# Redesigning a nanobody against a HEPN domain-containing protein

Target sequence: MAVKSIDFLNFAEDLFKSASREIEYRNVVSRSYYSSLHLINSFVLNAPKKQQNLINYLCDTKEHLNEKVDSKTLRSFGLRLEQQRRNRVKADYYLHRHLSSYEAKNALKEAKICRALLEKEEDKNI

Starting nanobody: DVQLVESGGGLVQPGGSLRLSCAASESFDIFLRAAWYRQGPGEQRELVAVIRYMGTTKYADSVKGRFTISRDNAKNMVYLLMSNLRPEDTAVYYCNRGKNNPWGQGTQVTVSS

Modelled complex:
């Protein structure tokens, strides 16, 4: 059975409820980021073929061609995904730094905001 | 432009059921949302149901619990399952992505004894 972007967020949320160790909080941050990444990739039609450049594409409004989401909203997705990626880099790679349950909770919140941004865009001109 | 074609309307008795279909010329993988609207005699077109890209739905209060919007991305189809139909549901039904997009011809639903 395949998975959807929301499955990453649901998993992260379930993990947070039982979490007590820093490695668990680090995984909450990482899975929350990938929930947002996969959501955005699912509707951005003309993302560059190098996936690490997705944030740059989203933030560069002059590059947006034939997208179903307006350029201002795509930029908002880009700015939010950039923040989440920086948090994920800390969680996955900065082993000597402390990562708190508060940071994990905030990562869940940011992923939920990202999904709400899509729903708000979809409710325009309905 | 994505062309949307409605079908499945007809004459049905009160309390009956009908499933409307909306065929799209392009995959719904590039749609953000789909919606059903209706326009009764002498009335303005009104929103009936929305299905969002990630699958959440929204309904007009007048149809909650009786109508179900769904989609099948593999078939490029959006559906409206209408149950427990009432005479006030009589209208031309349209599918669209939002009110700023071109309208199709619609499909007539008539609920009458």
């Amino acid at each position: 059975m395949a998975v959807k972007s929301i499955d990453f967020l649901n998993f992260a949320e379930d993990l947070f409820k039982s979490a007590s160790r820093e490695i668990e909080y680090r995984n909450v941050v990482s899975r929350s980021y990938y929930s947002s990444l996969h959501l955005i990739n699912s509707f951005v039609l003309n993302a560059p073929k190098k996936q690490q450049n997705l944030i740059n594409y989203l933030c560069d409004t002059k590059e947006h061609l034939n997208e179903k989401v307006d350029s201002k909203t795509l930029r908002s997705f880009g700015l939010r995904l950039e923040q989440q990626r920086r948090n994920r880099v800390k969680a996955d790679y900065y082993l000597h730094r402390h990562l708190s349950s508060y940071e994990a909770k905030n990562a869940l919140k940011e992923a939920k905001i990202c999904r709400a941004l899509l729903e708000k865009e979809e409710d325009k001109n309905i | 432009d994505v062309q949307l074609v409605e079908s499945g309307g007809g004459l049905v008795q009160p309390g009956g059921s009908l499933r409307l279909s909306c065929a799209a010329s392009e995959s719904f993988d590039i749609f953000l949302r789909a919606a059903w609207y209706r326009q009764g005699p002498g009335e303005q077109r009104e929103l009936v149901a929305v299905i969002r890209y990630m699958g959440t739905t929204k309904y007009a209060d007048s149809v909650k619990g009786r109508f179900t919007i769904s989609r099948d991305n593999a078939k490029n189809m959006v559906y409206l399952l209408m149950s427990n139909l009432r005479p006030e549901d009589t209208a031309v039904y349209y599918c669209n992505r939002g009110k700023n997009n071109p309208w199709g011809q619609g499909t007539q639903v008539t609920v009458s004894s």

The site on this HEPN domain-containing protein was mostly helical. It combined a hydrophobic patch (Leu39, Phe43, Leu118), an acidic stretch (Glu119, Glu122, Asp123), a loop bearing Lys68 and Val69, and the chain's end at Asn125 and Ile126.

All structures and outcomes here are model predictions, untested by experiment. Each mutant was built on the best nanobody so far, called the template. Substituted residues are always the binder's, and their contact partners are the target's.

## L32W/M54T

Leu32 in CDR1 lay against target Phe43, Lys68, Val69 and Glu122, while Met54 in CDR2 touched Leu39. Checked in silico, the pair looked like an upgrade, and it became the template.

The pose shifted, putting Trp32 against target Glu121, Glu122 and Asn125. Thr54 hydrogen-bonded to Glu119 and, through its backbone, to Arg115. A small hydroxyl side chain plausibly suited this acidic edge, though either substitution could have supplied the gain.

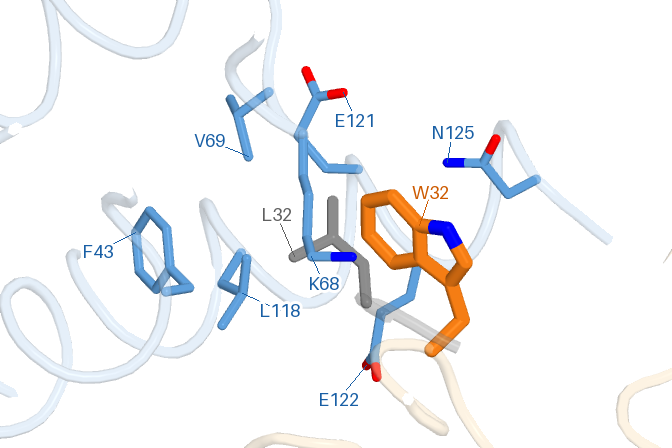
L32W, with the old side chain gray, the new one orange, and target residues including Phe43, Lys68 and Glu122 blue. Throughout, dashed lines are the polar contacts of just the one model drawn; the text counts only contacts that most of the models share.

## R33P/R52Y

Arg33 in CDR1 touched target Glu122 and Ile126, and Arg52 in CDR2 formed salt bridges with Glu119, Glu122 and Asp123. The mutant gave a predicted affinity gain and was carried forward.

Pro33 rested against Glu122 and Ile126. Tyr52 spanned the acidic stretch, reached Ile126 and hydrogen-bonded to Asp123, while binder Leu47 and Val50 also settled onto Ile126. Close packing may have been worth more here than complementary charge.

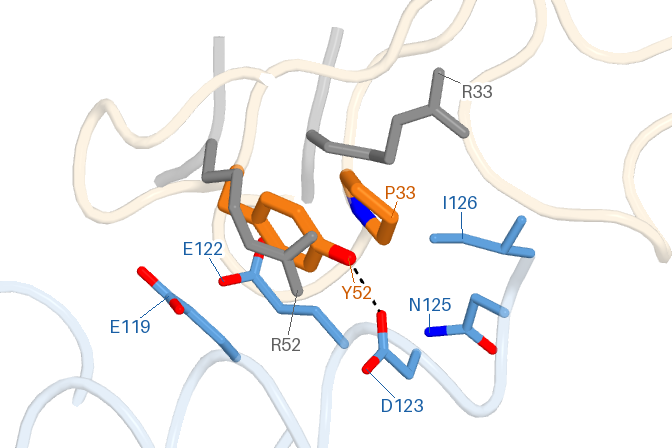
R52Y and R33P beside target Glu119, Glu122, Asp123 and Ile126.

## T56Y/G98H

Thr56 in CDR2 hydrogen-bonded to target Glu119, and Gly98 in CDR3 grazed Asn125. For this pair, the model expected binding to fall, so the template stayed.

His98 gained a hydrogen bond to Asn125, but Tyr56 only leaned on Glu119. Threonine's shorter reach probably placed its hydroxyl better for that carboxylate.

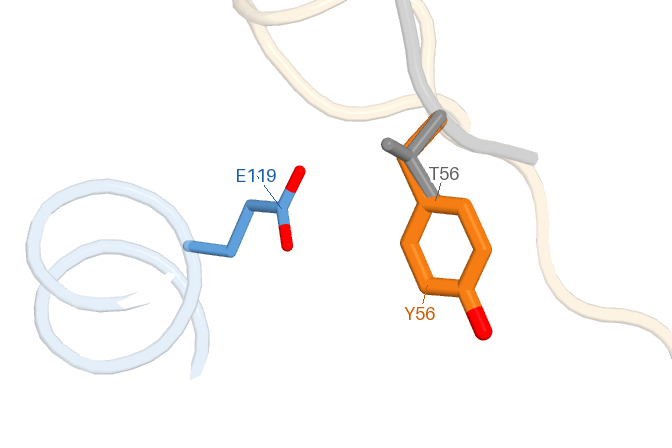
T56Y beside target Glu119.

## P33M/Y52N/G98Y

Pro33 and Tyr52 together covered the target's acidic stretch and Ile126, with Gly98 near Asn125. With these substitutions, predicted affinity decreased sharply.

The model could not place the mutant reliably. Losing the proline and tyrosine rings is a possible cause, but there were no dependable contacts to confirm it.

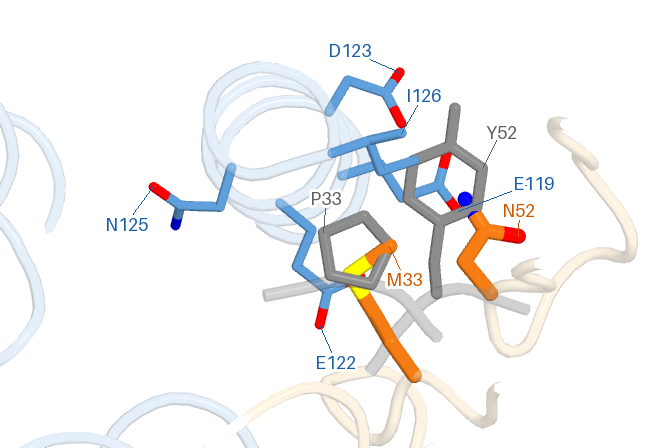
Y52N and P33M with target Glu119, Glu122, Asp123 and Ile126.

## D29G/F31I/G98A

In CDR1, Asp29 formed a salt bridge with target Lys68, and Phe31 touched Phe43, Lys68 and Val69. Gly98 skimmed Asn125. In silico, the mutant looked like a downgrade.

Gly29 made no lasting contact, Ile31 kept the old partners and added Leu118, and Ala98 remained peripheral. The cost may have come from a looser loop or the missing aromatic ring, but the contacts did not settle it.

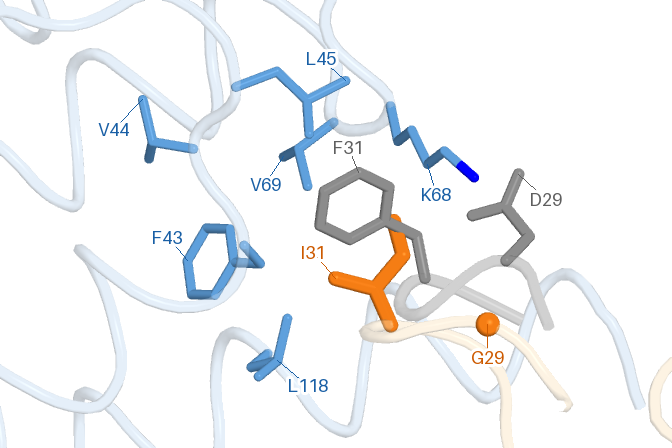
F31I and D29G near target Phe43, Lys68, Val69 and Leu118.

## Y53R/T56V

Tyr53 in CDR2 covered the target's hydrophobic patch and hydrogen-bonded to Ser42, while Thr56 bonded to Glu119. The result was a predicted affinity loss.

Arg53 still reached Ser42 and Leu118 but left Leu39 and Phe43. Val56, shaped like threonine but without its hydroxyl, lost the Glu119 bond. Both a charge on the greasy patch and the missing hydroxyl could have hurt.

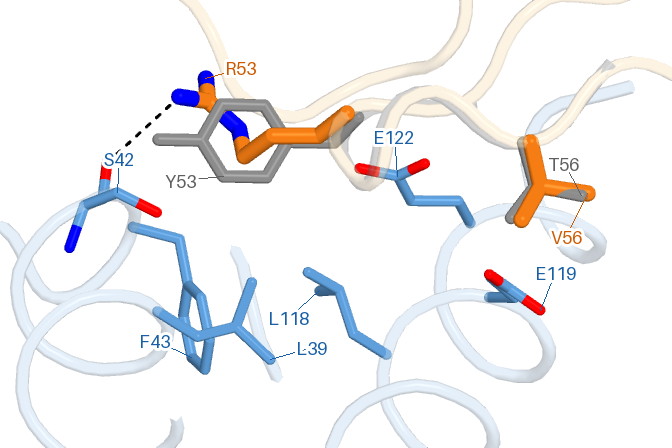
Y53R and T56V with target Ser42, Phe43, Leu118 and Glu119.

## P33Y/Y53N/K99W

Pro33 touched target Glu122 and Ile126, Tyr53 covered the hydrophobic patch, and Lys99 in CDR3 paired backbones with Asn125. The model expected binding to fall steeply.

In a shifted pose, Tyr33 lay along the target's end, Asn53 bonded to Arg115 and Glu122 but lost Phe43, and Trp99 moved to Lys68 and Val69. The new polar bonds apparently could not replace the lost packing and backbone pairing.

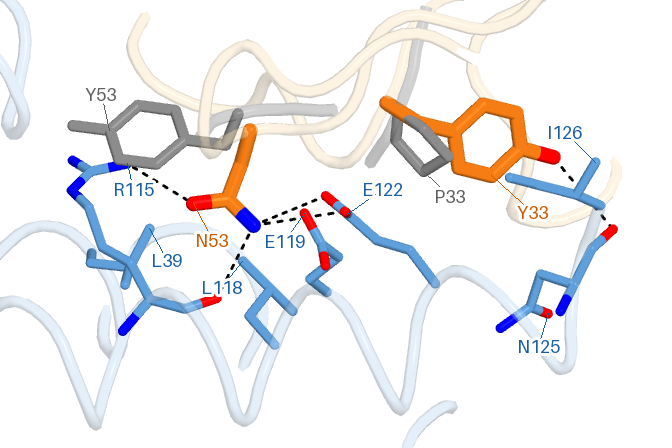
Y53N and P33Y near target Arg115, Leu118 and Glu122, with the old binder laid onto the new pose.

## D29S/R97Y/G98D

Asp29 held its salt bridge to target Lys68, Arg97 in CDR3 had no stable partner, and Gly98 brushed Asn125. With these changes, affinity was predicted to increase, and all three entered the template.

Asp98 packed against Asn125, while Ser29 and Tyr97 made only glancing contact. The salt bridge thus seemed dispensable. Removing arginine's positive charge near Lys68 may have helped, though the contacts explained little.

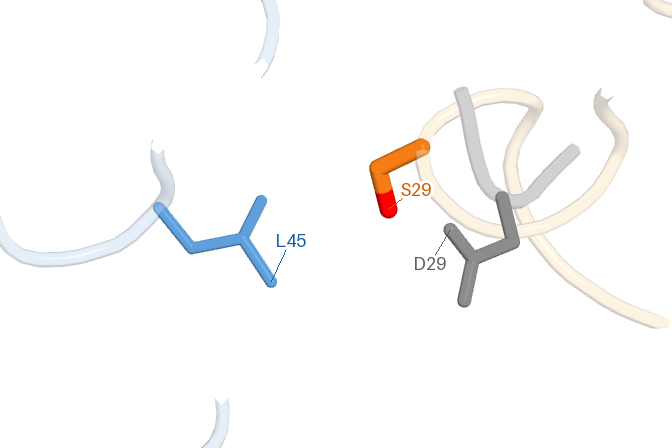
D29S near target Leu45, with the old binder laid onto the new pose.

## Y53F/T54K/T56S

Tyr53 sat on the target's hydrophobic patch, and Thr54 and Thr56 both hydrogen-bonded to Glu119. Computationally, this looked like a large downgrade.

The nanobody adopted a different pose, with all three new residues bonding to Glu122 through their backbones. Phe53 had left the patch and the Glu119 bonds were gone, suggesting that the threonines had helped position CDR2.

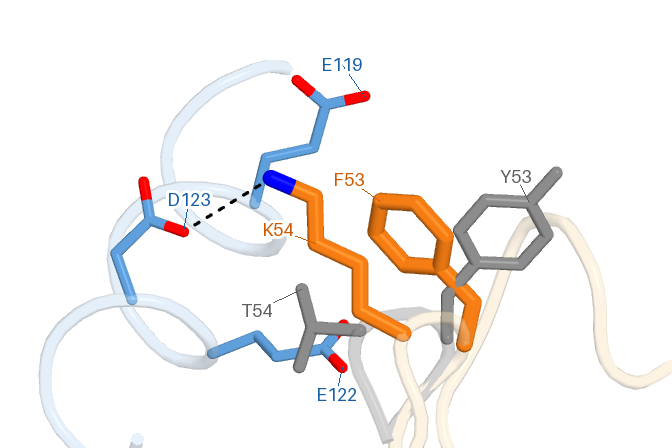
Y53F and T54K near target Glu119, Glu122 and Asp123, with the old binder laid onto the new pose.

## T54R/D98N

Thr54 bonded to target Arg115 and Glu119, and Asp98 touched Asn125. The mutant showed a large predicted affinity loss.

No trustworthy binding mode emerged. An arginine at position 54 might have crowded and repelled target Arg115, although D98N could also have contributed.

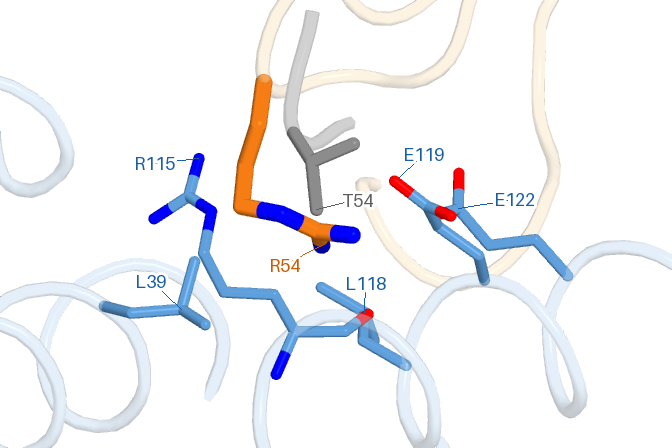
T54R near target Arg115, Leu118 and Glu119, with the mutant laid onto the template's pose.

## I30N/T56S/K99G

Ile30 in CDR1 and Lys99 made backbone hydrogen bonds to target Lys68 and Asn125, respectively, and Thr56 bonded to Glu119. The model expected binding to drop greatly.

The pose was too uncertain to interpret. Backbone bonds depend on loop shape, so a flexible glycine at 99 may have weakened one without removing its atoms.

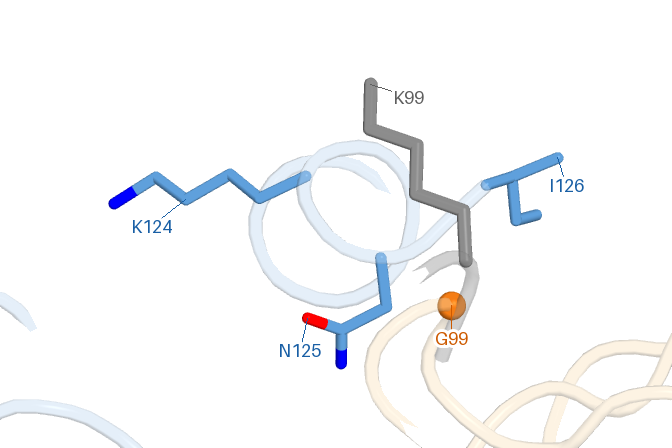
K99G near target Lys124, Asn125 and Ile126, with the mutant laid onto the template's pose.

## Y53L/T57I/N101G

Tyr53 touched target Leu39, Ser42, Phe43 and Leu118, whereas binder Thr57 and Asn101 had no consistent partners. Affinity was expected to increase with these substitutions, and the mutant became the template.

Leu53 gave up Leu39 and Ser42 but kept Phe43, Leu118 and a backbone bond to Glu122. Binder Ile30 gained contact with Leu45, Thr54 with Leu118, and Lys99 with Ile126, while Asp98 lost its packing on Asn125. Hydrophobic fit at 53 seemed to matter more than tyrosine's hydroxyl, though Ile57 and Gly101, still outside the interface, may have acted indirectly.

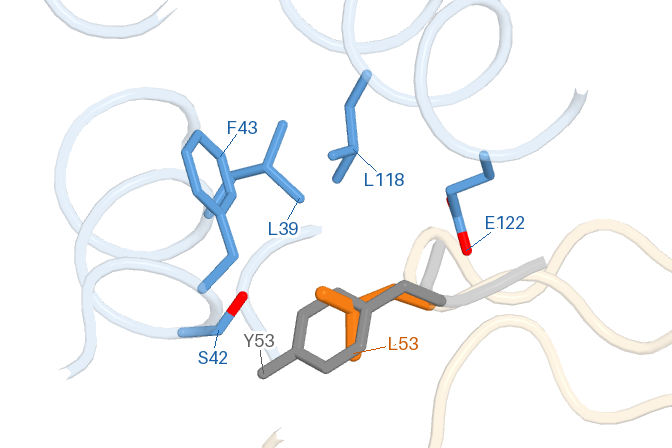
Y53L with target Leu39, Ser42, Phe43 and Leu118.

## T54F/K99Q

Thr54 nestled among target Arg115, Leu118 and Glu119, and Lys99 held Asn125 and Ile126. Checked in silico, the pair looked like a severe downgrade.

The model found no convincing placement. Phenylalanine was perhaps too bulky and had no hydroxyl to offer Glu119, but its effect was not separated from that of K99Q.

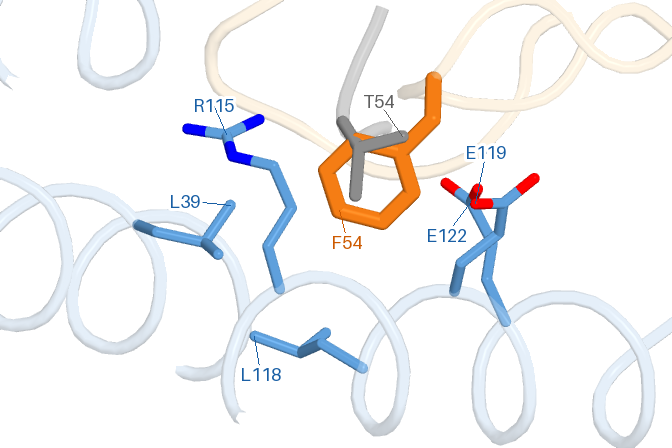
T54F with target Arg115, Leu118 and Glu119.

## P33G/L53S/T56S

Pro33 lay against target Glu122, Asn125 and Ile126, Leu53 against Phe43 and Leu118, and Thr56 against Glu119. Shrinking all three brought a heavy loss in predicted affinity.

Gly33 and Ser53 hydrogen-bonded to Glu122, and Ser56 to Glu119, but the packing disappeared. CDR1 also lost its backbone bonds to Lys68. Hydrogen bonds alone appeared insufficient at these positions.

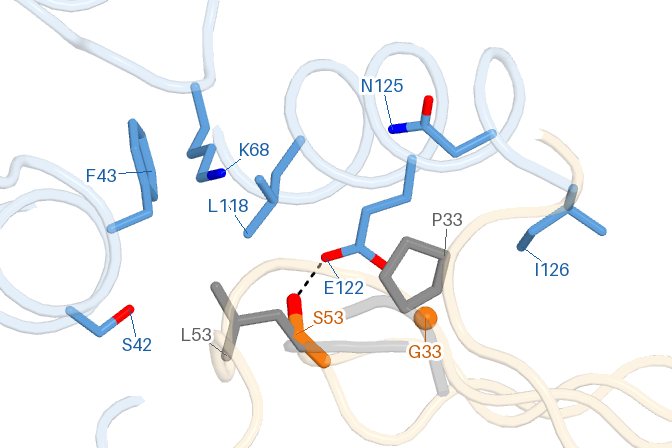
L53S and P33G with target Phe43, Leu118, Glu122 and Ile126.

## W32Y/P33G/L53A

Trp32 by now touched target Phe43, Lys68, Leu118 and Glu122, sharing the hydrophobic patch with Leu53, while Pro33 covered the target's end. The model expected binding to fall sharply.

Tyr32 reached only Phe43 and Lys68, and Gly33 and Ala53 offered just backbone bonds to Glu122. The smaller side chains probably left too much nonpolar surface uncovered.

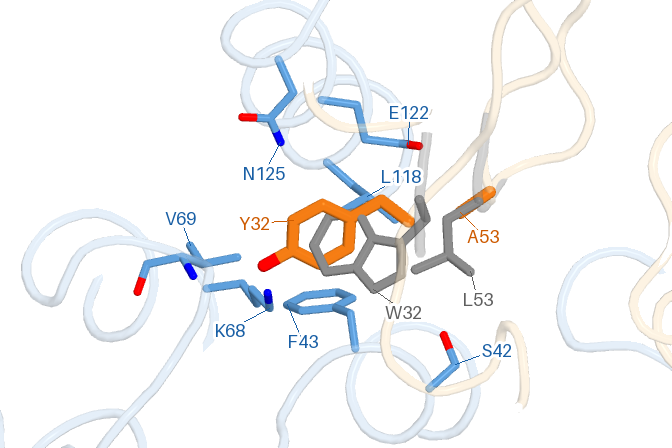
W32Y and L53A with target Phe43, Lys68, Leu118 and Glu122.

## I30E/W32K/Y52M

Ile30 and Trp32 gripped target Lys68, Trp32 also covered Phe43 and Leu118, and Tyr52 bonded to Asp123. With these replaced, modelled affinity decreased greatly.

Glu30 kept only Leu45, Lys32 scarcely reached Lys68, and Met52 lost Asp123. Binder Pro33 lost its packing too, and a new salt bridge from binder Lys58 to Asp123 did not compensate. Charged side chains were likely poor replacements for CDR1's hydrophobic ones.

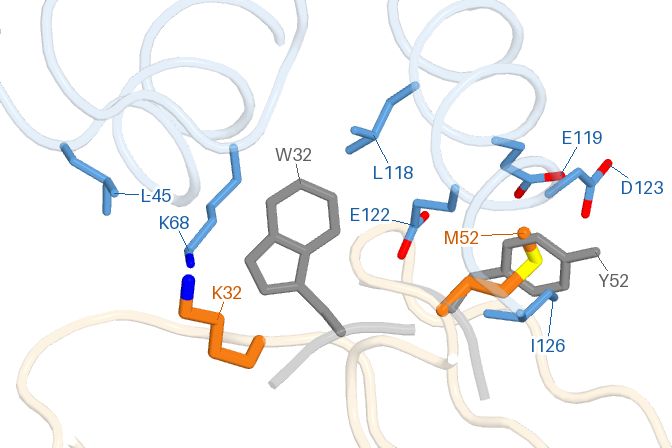
Y52M and W32K with target Lys68, Leu118, Glu122 and Asp123.

## V50F/T56K

Val50 in CDR2 touched target Ile126, and Thr56 hydrogen-bonded to Glu119. The mutant gave a large predicted affinity loss.

Phe50 spread over Glu122, Asn125 and Ile126, apparently displacing its neighbors: binder Pro33 lost Ile126, and Lys99 lost its backbone bond to Asn125. Lys56 touched Glu119 but formed neither a hydrogen bond nor a salt bridge.

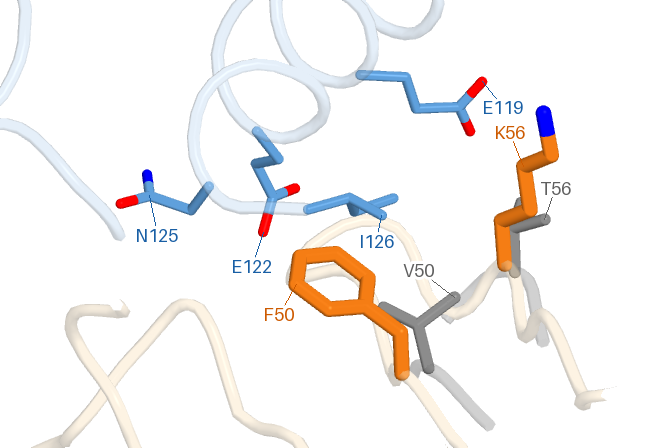
V50F and T56K with target Glu119, Glu122, Asn125 and Ile126.

## The resulting nanobody

The best design came from the Y53L/T57I/N101G step and carried D29S/L32W/R33P/R52Y/Y53L/M54T/T57I/R97Y/G98D/N101G. It was predicted to bind far better than the start, with a confidently modelled interface.

Final sequence: DVQLVESGGGLVQPGGSLRLSCAASESFSIFWPAAWYRQGPGEQRELVAVIYLTGTIKYADSVKGRFTISRDNAKNMVYLLMSNLRPEDTAVYYCNYDKNGPWGQGTQVTVSS

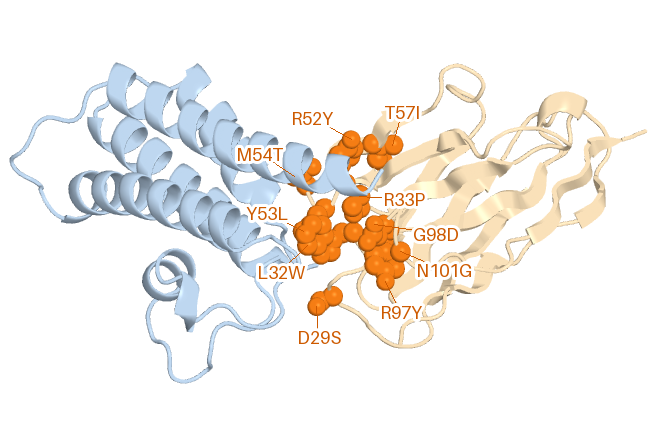
The final complex, with the target pale blue, the binder pale orange, and side chains that differ from the start as orange spheres.

## What this target wants

The predictions favored hydrophobic packing supported by well-placed hydrogen bonds. Binder Trp32 and Leu53 supplied substantial nonpolar side chains for target Phe43 and Leu118, and Ile30 lay against Leu45 and Lys68. Binder Pro33, Leu47 and a compact Val50 gathered around target Ile126, while Lys99 paired backbones with Asn125.

Along the acidic stretch, they favored neutral hydroxyl groups: Tyr52 for target Asp123, and Thr54 and Thr56 for Glu119.

They disfavored mutants with bulky or positive residues at 54 or 56, small or polar ones at 53, charges at 30 and 32, a large ring at 50, or replacements for Pro33 or Lys99. Because substitutions always came in groups, each of these single-position preferences remains an inference.